# Designing a minibinder against an iron-molybdenum cofactor biosynthesis domain

The target is a dinitrogenase iron-molybdenum cofactor biosynthesis domain-containing protein from Arcobacteraceae.

Target sequence: MIAIPVKTDKEDTAVSTLFGKAKYFALIDNNKINIVKNEQSGGKAVVKWLKNQNVDTLITSHIGERPFTLLSDLNIKAYFAGNKRVELKEILLKYADGELAILDDYTFQTLIKEDKEHTKRCSTKK

Starting binder sequence: PQFTPEEREIMQIIRLVVRLLIKDRDRRERERFIREFRRMARRRRRLRRFILRLIRILRRRVRERDRRENNQ

Co-folded model of the target and the binder:
Amino acid sequence: MIAIPVKTDKEDTAVSTLFGKAKYFALIDNNKINIVKNEQSGGKAVVKWLKNQNVDTLITSHIGERPFTLLSDLNIKAYFAGNKRVELKEILLKYADGELAILDDYTFQTLIKEDKEHTKRCSTKK
Amino acid sequence: PQFTPEEREIMQIIRLVVRLLIKDRDRRERERFIREFRRMARRRRRLRRFILRLIRILRRRVRERDRRENNQ
Repeated sequence: MIAIPVKTDKEDTAVSTLFGKAKYFALIDNNKINIVKNEQSGGKAVVKWLKNQNVDTLITSHIGERPFTLLSDLNIKAYFAGNKRVELKEILLKYADGELAILDDYTFQTLIKEDKEHTKRCSTKK
Repeated sequence: PQFTPEEREIMQIIRLVVRLLIKDRDRRERERFIREFRRMARRRRRLRRFILRLIRILRRRVRERDRRENNQ
């Protein structure tokens, strides 16, 4: 089962820019696409919920570091959906065609953290 | 001729995307996806016949829908 955070509950929906606070998730199995509301509070709760749904694959444009670590602990594969708006239909096709980068420790740092983080002043006080 | 687990997953995802496109009213997006399916058919020789058949199904279903709407 594949899970994708999405913006709306419509079939022409797009991949969400959020993970833990995404409004909806598309759940994809061999027979259907089912778009459900996200009732979870935060990224770690979402990851636990995905495991309980028997999700083995996540396709996302964003995820926090702690939820990402938990994905690995639960053997859920993650793929990067890119930084631009992309529709559910298109991201599914790109996944099927092998076009999406897997999110591992290296690609998470380069594609998620480094792209989303600005240069920030290091504060060692407190 | 047995398909691999990976090939079976690709086939199911393409079927799901085609079902969404049959309902989609946006002709330009539908034609864009048909071009992508043709590219996949060229690269994935074992899935070529399957992909081309789904393109024909998509086009047929859309023509049938359009014909019904013109008769209303």

Every structure and binding outcome here is a computer prediction, not a measurement.

## 1. Positions 16 and 33

What happens to binding when the binder's leucine 16 goes to isoleucine and phenylalanine 33 to serine? It likely drops sharply, and no reliable complex emerges. In the starting design, our first incumbent, Leu16 on helix 1 rests against target Asn31, Lys32 and Ile33, while Phe33 on helix 2 covers target Lys89, Glu90 and Leu93. Either swap could be responsible.

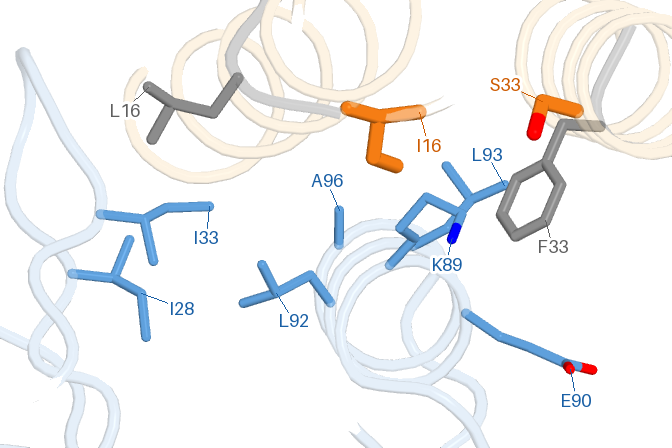
Leucine 16 to isoleucine and phenylalanine 33 to serine, overlaid on the earlier pose near target Ile33, Lys89 and Leu93, with old side chains gray, new ones orange and target residues blue. Throughout, dashed lines are the polar contacts of just the one model drawn; a bond that most other predictions lack is treated as absent in the text.

## 2. Positions 12 and 36

If the binder carried glutamine 12 to asparagine and glutamate 36 to threonine, would it bind more strongly? Yes, it is predicted to. Asn12 keeps the contact with target Asn30. Thr36 only grazes target Leu93, but it removes a negative charge near target Glu99, which may relieve repulsion. Binder Val17 now packs against that leucine, while binder Met40 leaves it. We cannot divide the credit, and both swaps enter the new incumbent.

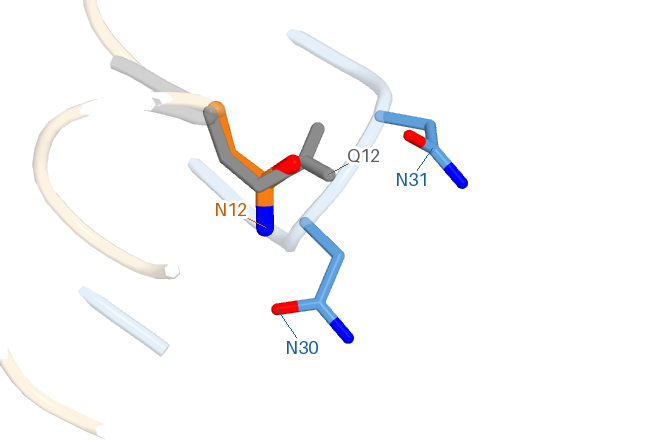
Glutamine 12 to asparagine, with target Asn30 and Asn31.

## 3. Positions 16 and 33

Is leucine 16 to valine with phenylalanine 33 to arginine an upgrade? No, it is a large predicted downgrade. The binder adopts a different pose, in which neither new residue holds a steady target contact. Valine shortens one hydrophobic side chain and arginine replaces another with a charge, so both helices may lose their footing.

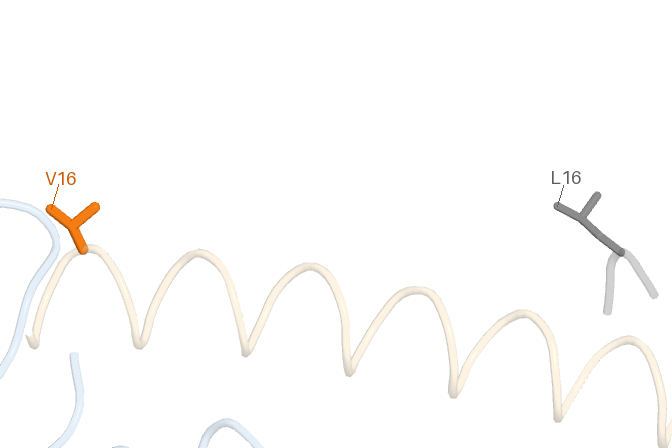
Leucine 16 to valine, with the old binder overlaid on the new pose and no target residue close enough to draw.

## 4. Positions 14 and 16

Does a mutant with isoleucine 14 to valine and leucine 16 to tyrosine bind better than the incumbent? No, it is expected to bind less well. Val14 gives up a faint touch on target Leu93. Tyr16 keeps target Ile33 and reaches Leu92, but leaves Asn31 and Lys32. Binder Leu21 and Asp24 also lose target Lys89, so the bulky ring may be shifting helix 1.

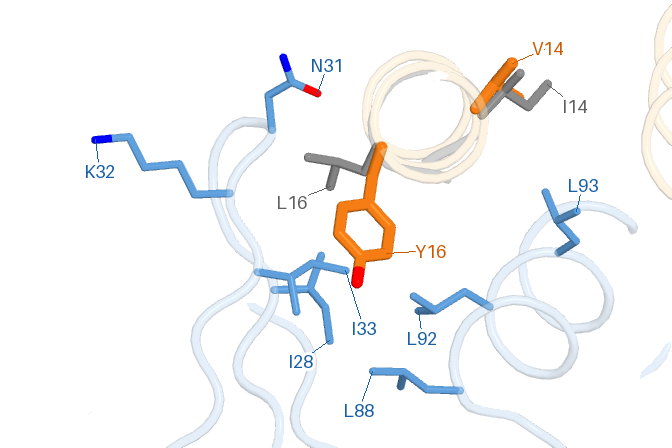
Leucine 16 to tyrosine and isoleucine 14 to valine, with target Ile33, Leu92 and Leu93.

## 5. Positions 17 and 33

What do valine 17 to alanine and phenylalanine 33 to histidine do to binding? It likely falls a long way, with no dependable pose. Both original residues lie against target Lys89 and Leu93. A smaller side chain and a more polar ring plausibly strip hydrophobic cover from that shared patch.

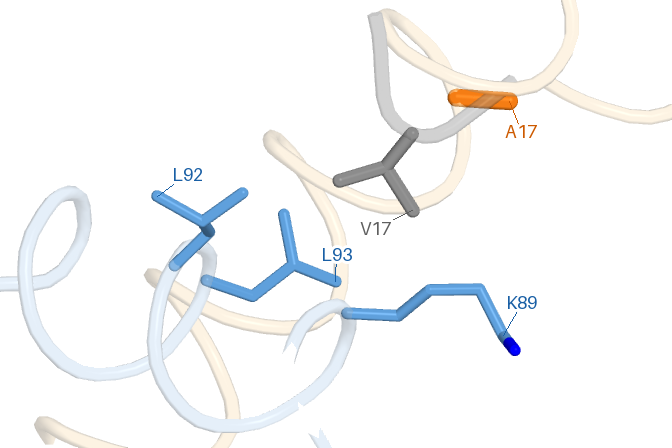
Valine 17 to alanine, overlaid on the earlier pose beside target Lys89, Leu92 and Leu93.

## 6. Position 33

Would phenylalanine 33 to serine alone strengthen binding? No, predicted binding weakens greatly, and the model cannot place the binder with confidence. Serine is too small to replace the ring's packing against target Lys89, Glu90 and Leu93, which this incumbent appears to depend on.

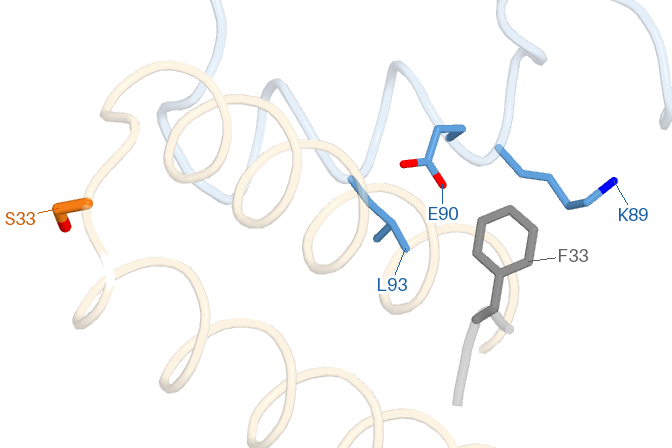
Phenylalanine 33 to serine, overlaid on the earlier pose beside target Lys89, Glu90 and Leu93.

## 7. Positions 40 and 43

Is methionine 40 to lysine with arginine 43 to tyrosine an upgrade? No, the model makes it a steep downgrade, without a convincing complex. On helix 2, Met40 packs against target Asp97 and Arg43 forms a salt bridge with it. Tyrosine cannot make that bridge, and lysine apparently fails to compensate, though neither swap is tested alone.

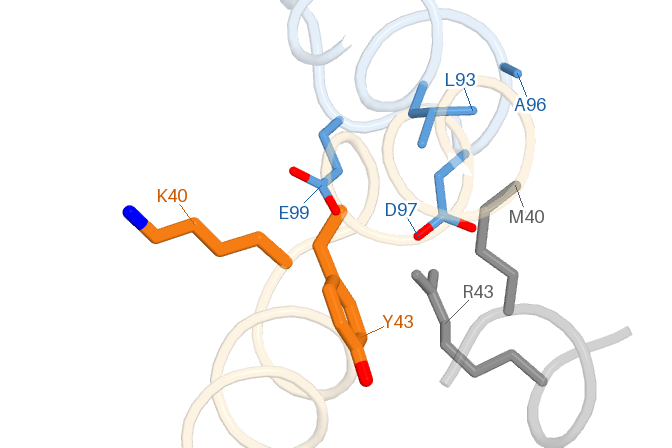
Methionine 40 to lysine and arginine 43 to tyrosine, overlaid on the earlier pose near target Leu93, Asp97 and Glu99.

## 8. Position 8

Is the arginine 8 to glutamine mutant a better binder than the incumbent? No, it is predicted to be far poorer, with no trustworthy pose. Arg8, on helix 1, has no steady contact with the target, so the contacts do not explain this result.

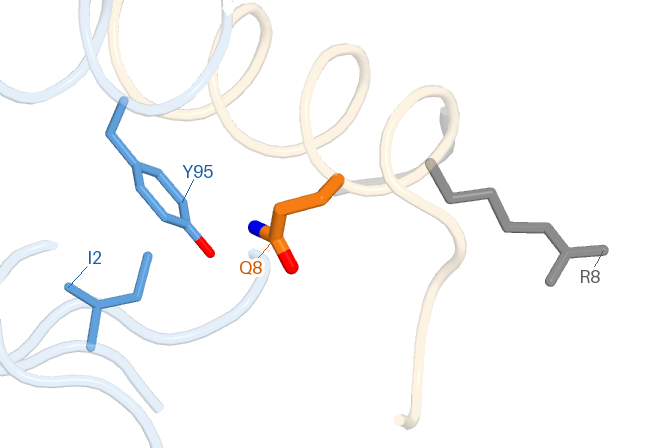
Arginine 8 to glutamine, overlaid on the earlier pose near target Ile2 and Tyr95.

## 9. Position 24

What happens to binding with aspartate 24 to serine? It likely goes up. This residue, in the loop after helix 1, gives up its salt bridge to target Lys89, and binder Glu29 takes over the pairing. Binder Asn12 gains target Asn31, and binder Leu16 trades target Lys32 for Ile28. Freeing the lysine may let the helices settle more favorably. This mutant becomes the incumbent, carrying Asn12, Ser24 and Thr36.

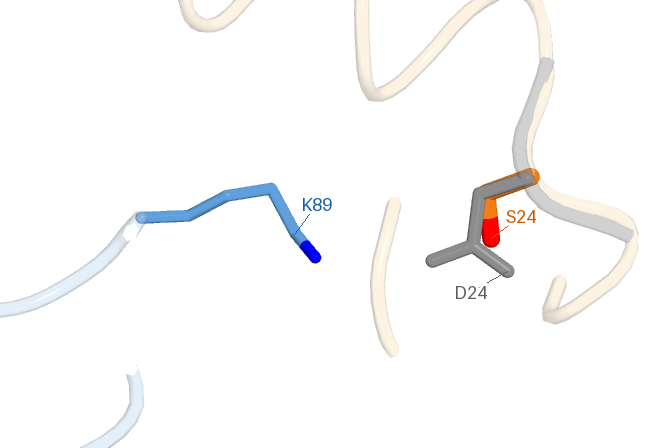
Aspartate 24 to serine, with target Lys89.

## 10. Position 33

If this incumbent carried phenylalanine 33 to serine, would binding get stronger? No, it is predicted to stay about the same, so the swap is not kept. Ser33 hardly reaches target Leu93, but binder Thr36 now packs there and binder Val17 gains target Leu92. The same swap was very costly before Ser24 arrived. Perhaps neighbors can compensate in this background, a reminder that a swap's effect depends on the rest of the sequence.

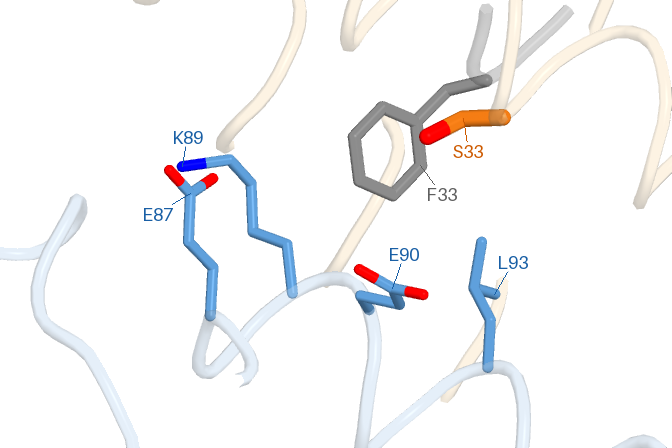
Phenylalanine 33 to serine, with target Glu87, Lys89, Glu90 and Leu93.

## 11. Positions 9 and 29

Is glutamate 9 to glutamine with glutamate 29 to leucine an upgrade? No, it is a predicted downgrade. Gln9 keeps the hydrogen bond to target Tyr95 but stops packing against it. On helix 2, Leu29 removes a like charge near target Glu87, yet forfeits the salt bridge to target Lys89. Either loss could matter.

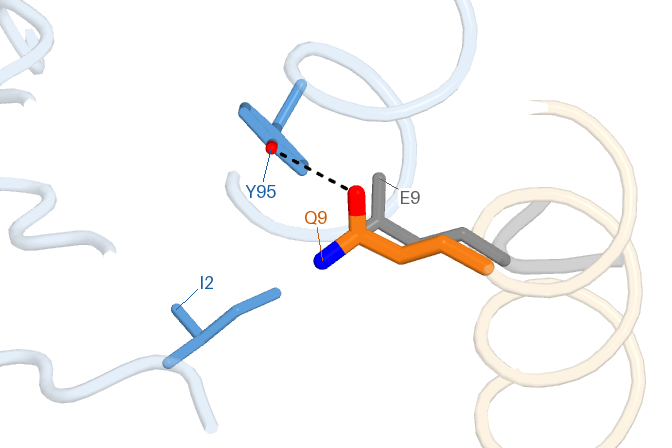
Glutamate 9 to glutamine, with target Ile2 and Tyr95.

## 12. Positions 10 and 29

Does isoleucine 10 to threonine with glutamate 29 to leucine make a better binder? No, a poorer one is expected. Thr10 still meets target Ala96, while Leu29 merely brushes target Glu87 and Lys89. Binder Arg32 and Arg44 also lose their salt bridges, to target Glu87 and Asp97 respectively. Suspicion falls on the swap shared with the previous mutant, though this pair cannot isolate it.

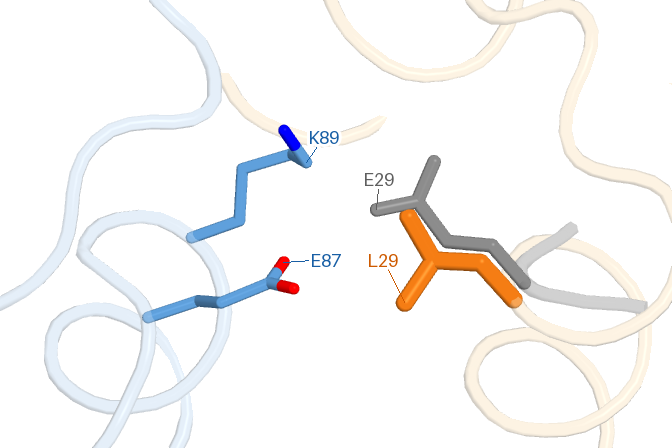
Glutamate 29 to leucine, with target Glu87 and Lys89.

## 13. Positions 17 and 33

How does binding respond to valine 17 to phenylalanine with phenylalanine 33 to tyrosine? It likely drops a great deal. Phe17 adds target Leu92 to its contacts, but Tyr33 retains only target Leu93. Along helix 1, Asn12, Leu16 and Leu20 lose target Asn31, Ile28 and Glu11 respectively. Two enlarged side chains on one patch may crowd the interface.

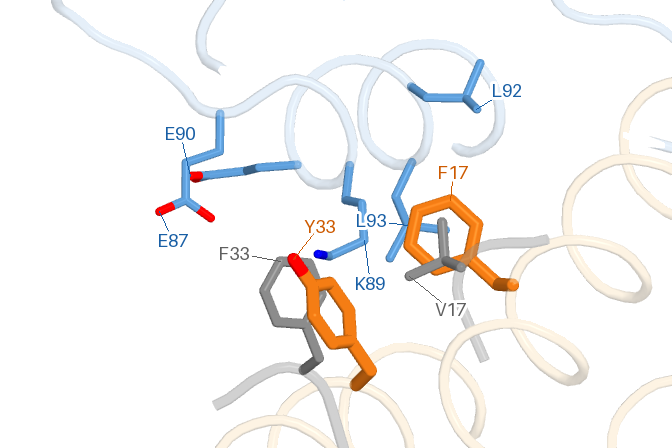
Phenylalanine 33 to tyrosine and valine 17 to phenylalanine, with target Lys89, Leu92 and Leu93.

## 14. Position 13

Would isoleucine 13 to leucine tighten binding? No, modelled binding stays about level, and the incumbent stands. Leu13 keeps target Tyr95 and Ala96 and exchanges Leu92 for Ile2, while binder Val17 picks up target Leu92. This hydrophobic site seems to accept either shape.

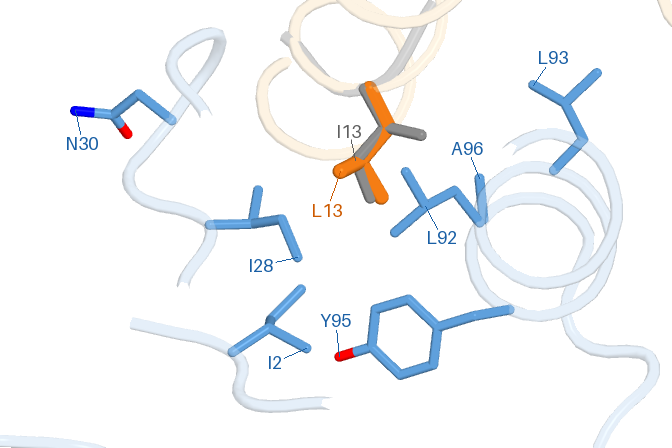
Isoleucine 13 to leucine, with target Ile2, Leu92, Tyr95 and Ala96.

## 15. Position 29

Is glutamate 29 to leucine an upgrade by itself? No, it is computed to be a downgrade. The salt bridge to target Lys89 disappears, and no contact elsewhere is lost. That attraction appears to outweigh any repulsion from target Glu87, and its loss could account for both earlier double mutants containing Leu29.

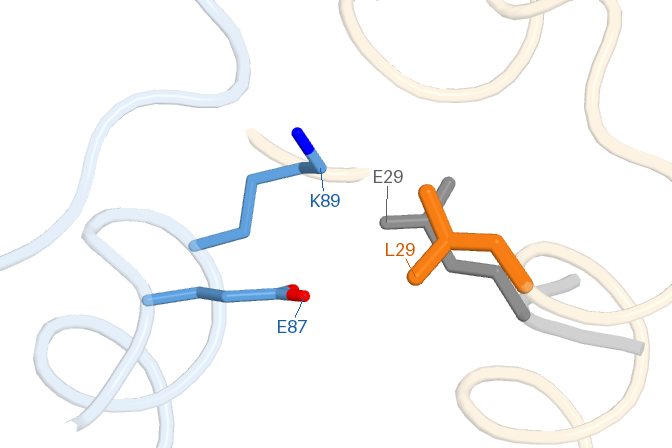
Glutamate 29 to leucine, with target Glu87 and Lys89.

## 16. Position 69

Is the glutamate 69 to aspartate mutant a better binder than the incumbent? No, they are predicted to be on par, and the incumbent stays. The swap preserves the charge at a position on helix 3 where neither residue steadily touches the target.

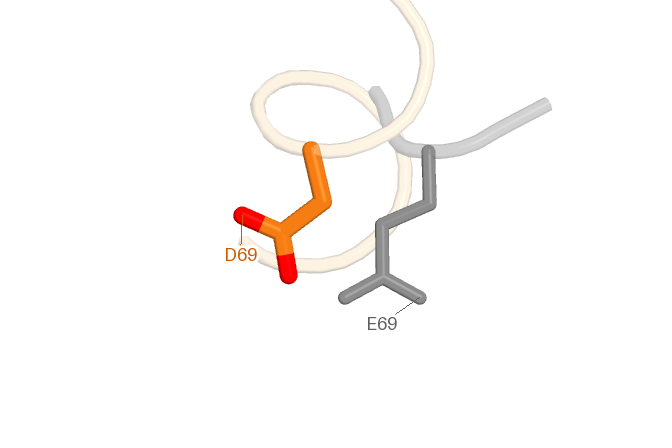
Glutamate 69 to aspartate, with no target residue close enough to draw.

## 17. Position 44

What happens to binding with arginine 44 to methionine? It likely stays put, so the arginine remains. In the loop after helix 2, methionine replaces a salt bridge to target Asp97 with packing against the same residue. Binder Arg43 still pairs with that aspartate, which may make a second positive charge dispensable.

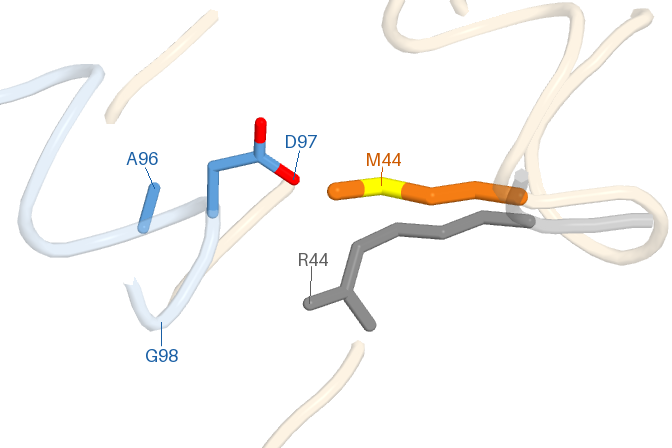
Arginine 44 to methionine, with target Ala96, Asp97 and Gly98.

## 18. Position 16

If the binder carried only leucine 16 to tyrosine, would binding get stronger? No, it is expected to weaken. Tyr16 keeps target Ile33 and reaches Leu92, but leaves Ile28 and Asn31. Binder Leu21 again loses target Lys89, and binder Arg32 and Arg44 lose salt bridges. As in the fourth mutant, the ring seems too bulky for leucine's place.

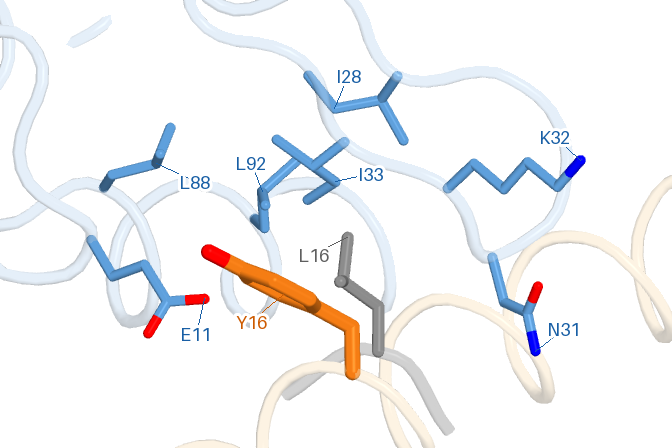
Leucine 16 to tyrosine, with target Ile28, Asn31, Ile33 and Leu92.

## What the predictions favor

The best design carries glutamine 12 to asparagine, aspartate 24 to serine and glutamate 36 to threonine. It is predicted to bind better than the starting design, with a confidently modelled interface.

Final binder sequence: PQFTPEEREIMNIIRLVVRLLIKSRDRRERERFIRTFRRMARRRRRLRRFILRLIRILRRRVRERDRRENNQ

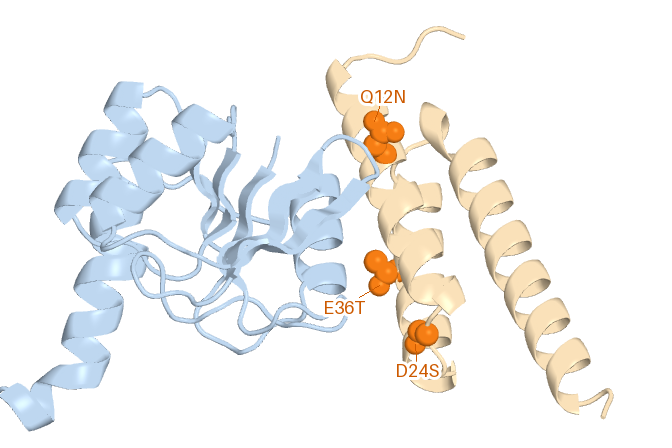
The final complex, with the target pale blue, the binder pale orange and the side chains that differ from the start as orange spheres.

The predictions favor hydrophobic side chains of well-matched size against the target helix running from Lys89 to Asp97. Binder position 13 takes isoleucine or leucine, with Val17, Phe33 and Phe37 gathered around target Leu93. Phenylalanine is the safest choice at 33, although serine is tolerated once Ser24 is present. Against target Ile28 and Ile33, binder position 16 does best with leucine among the residues tried.

Around this core, the models favor selective charge pairing: binder Glu29 with target Lys89, and binder Arg43 with target Asp97, where position 44 can be uncharged. They prefer serine to aspartate at binder position 24, and Asn12 and Thr36 as a pair. Binder Glu9 maintains a hydrogen bond to target Tyr95.

The predictions argue against tyrosine at binder position 16, leucine at 29, enlarging 17 and 33 together, and replacing Met40 and Arg43 with lysine and tyrosine. They also advise keeping binder Arg8, even though its contacts offer no reason why.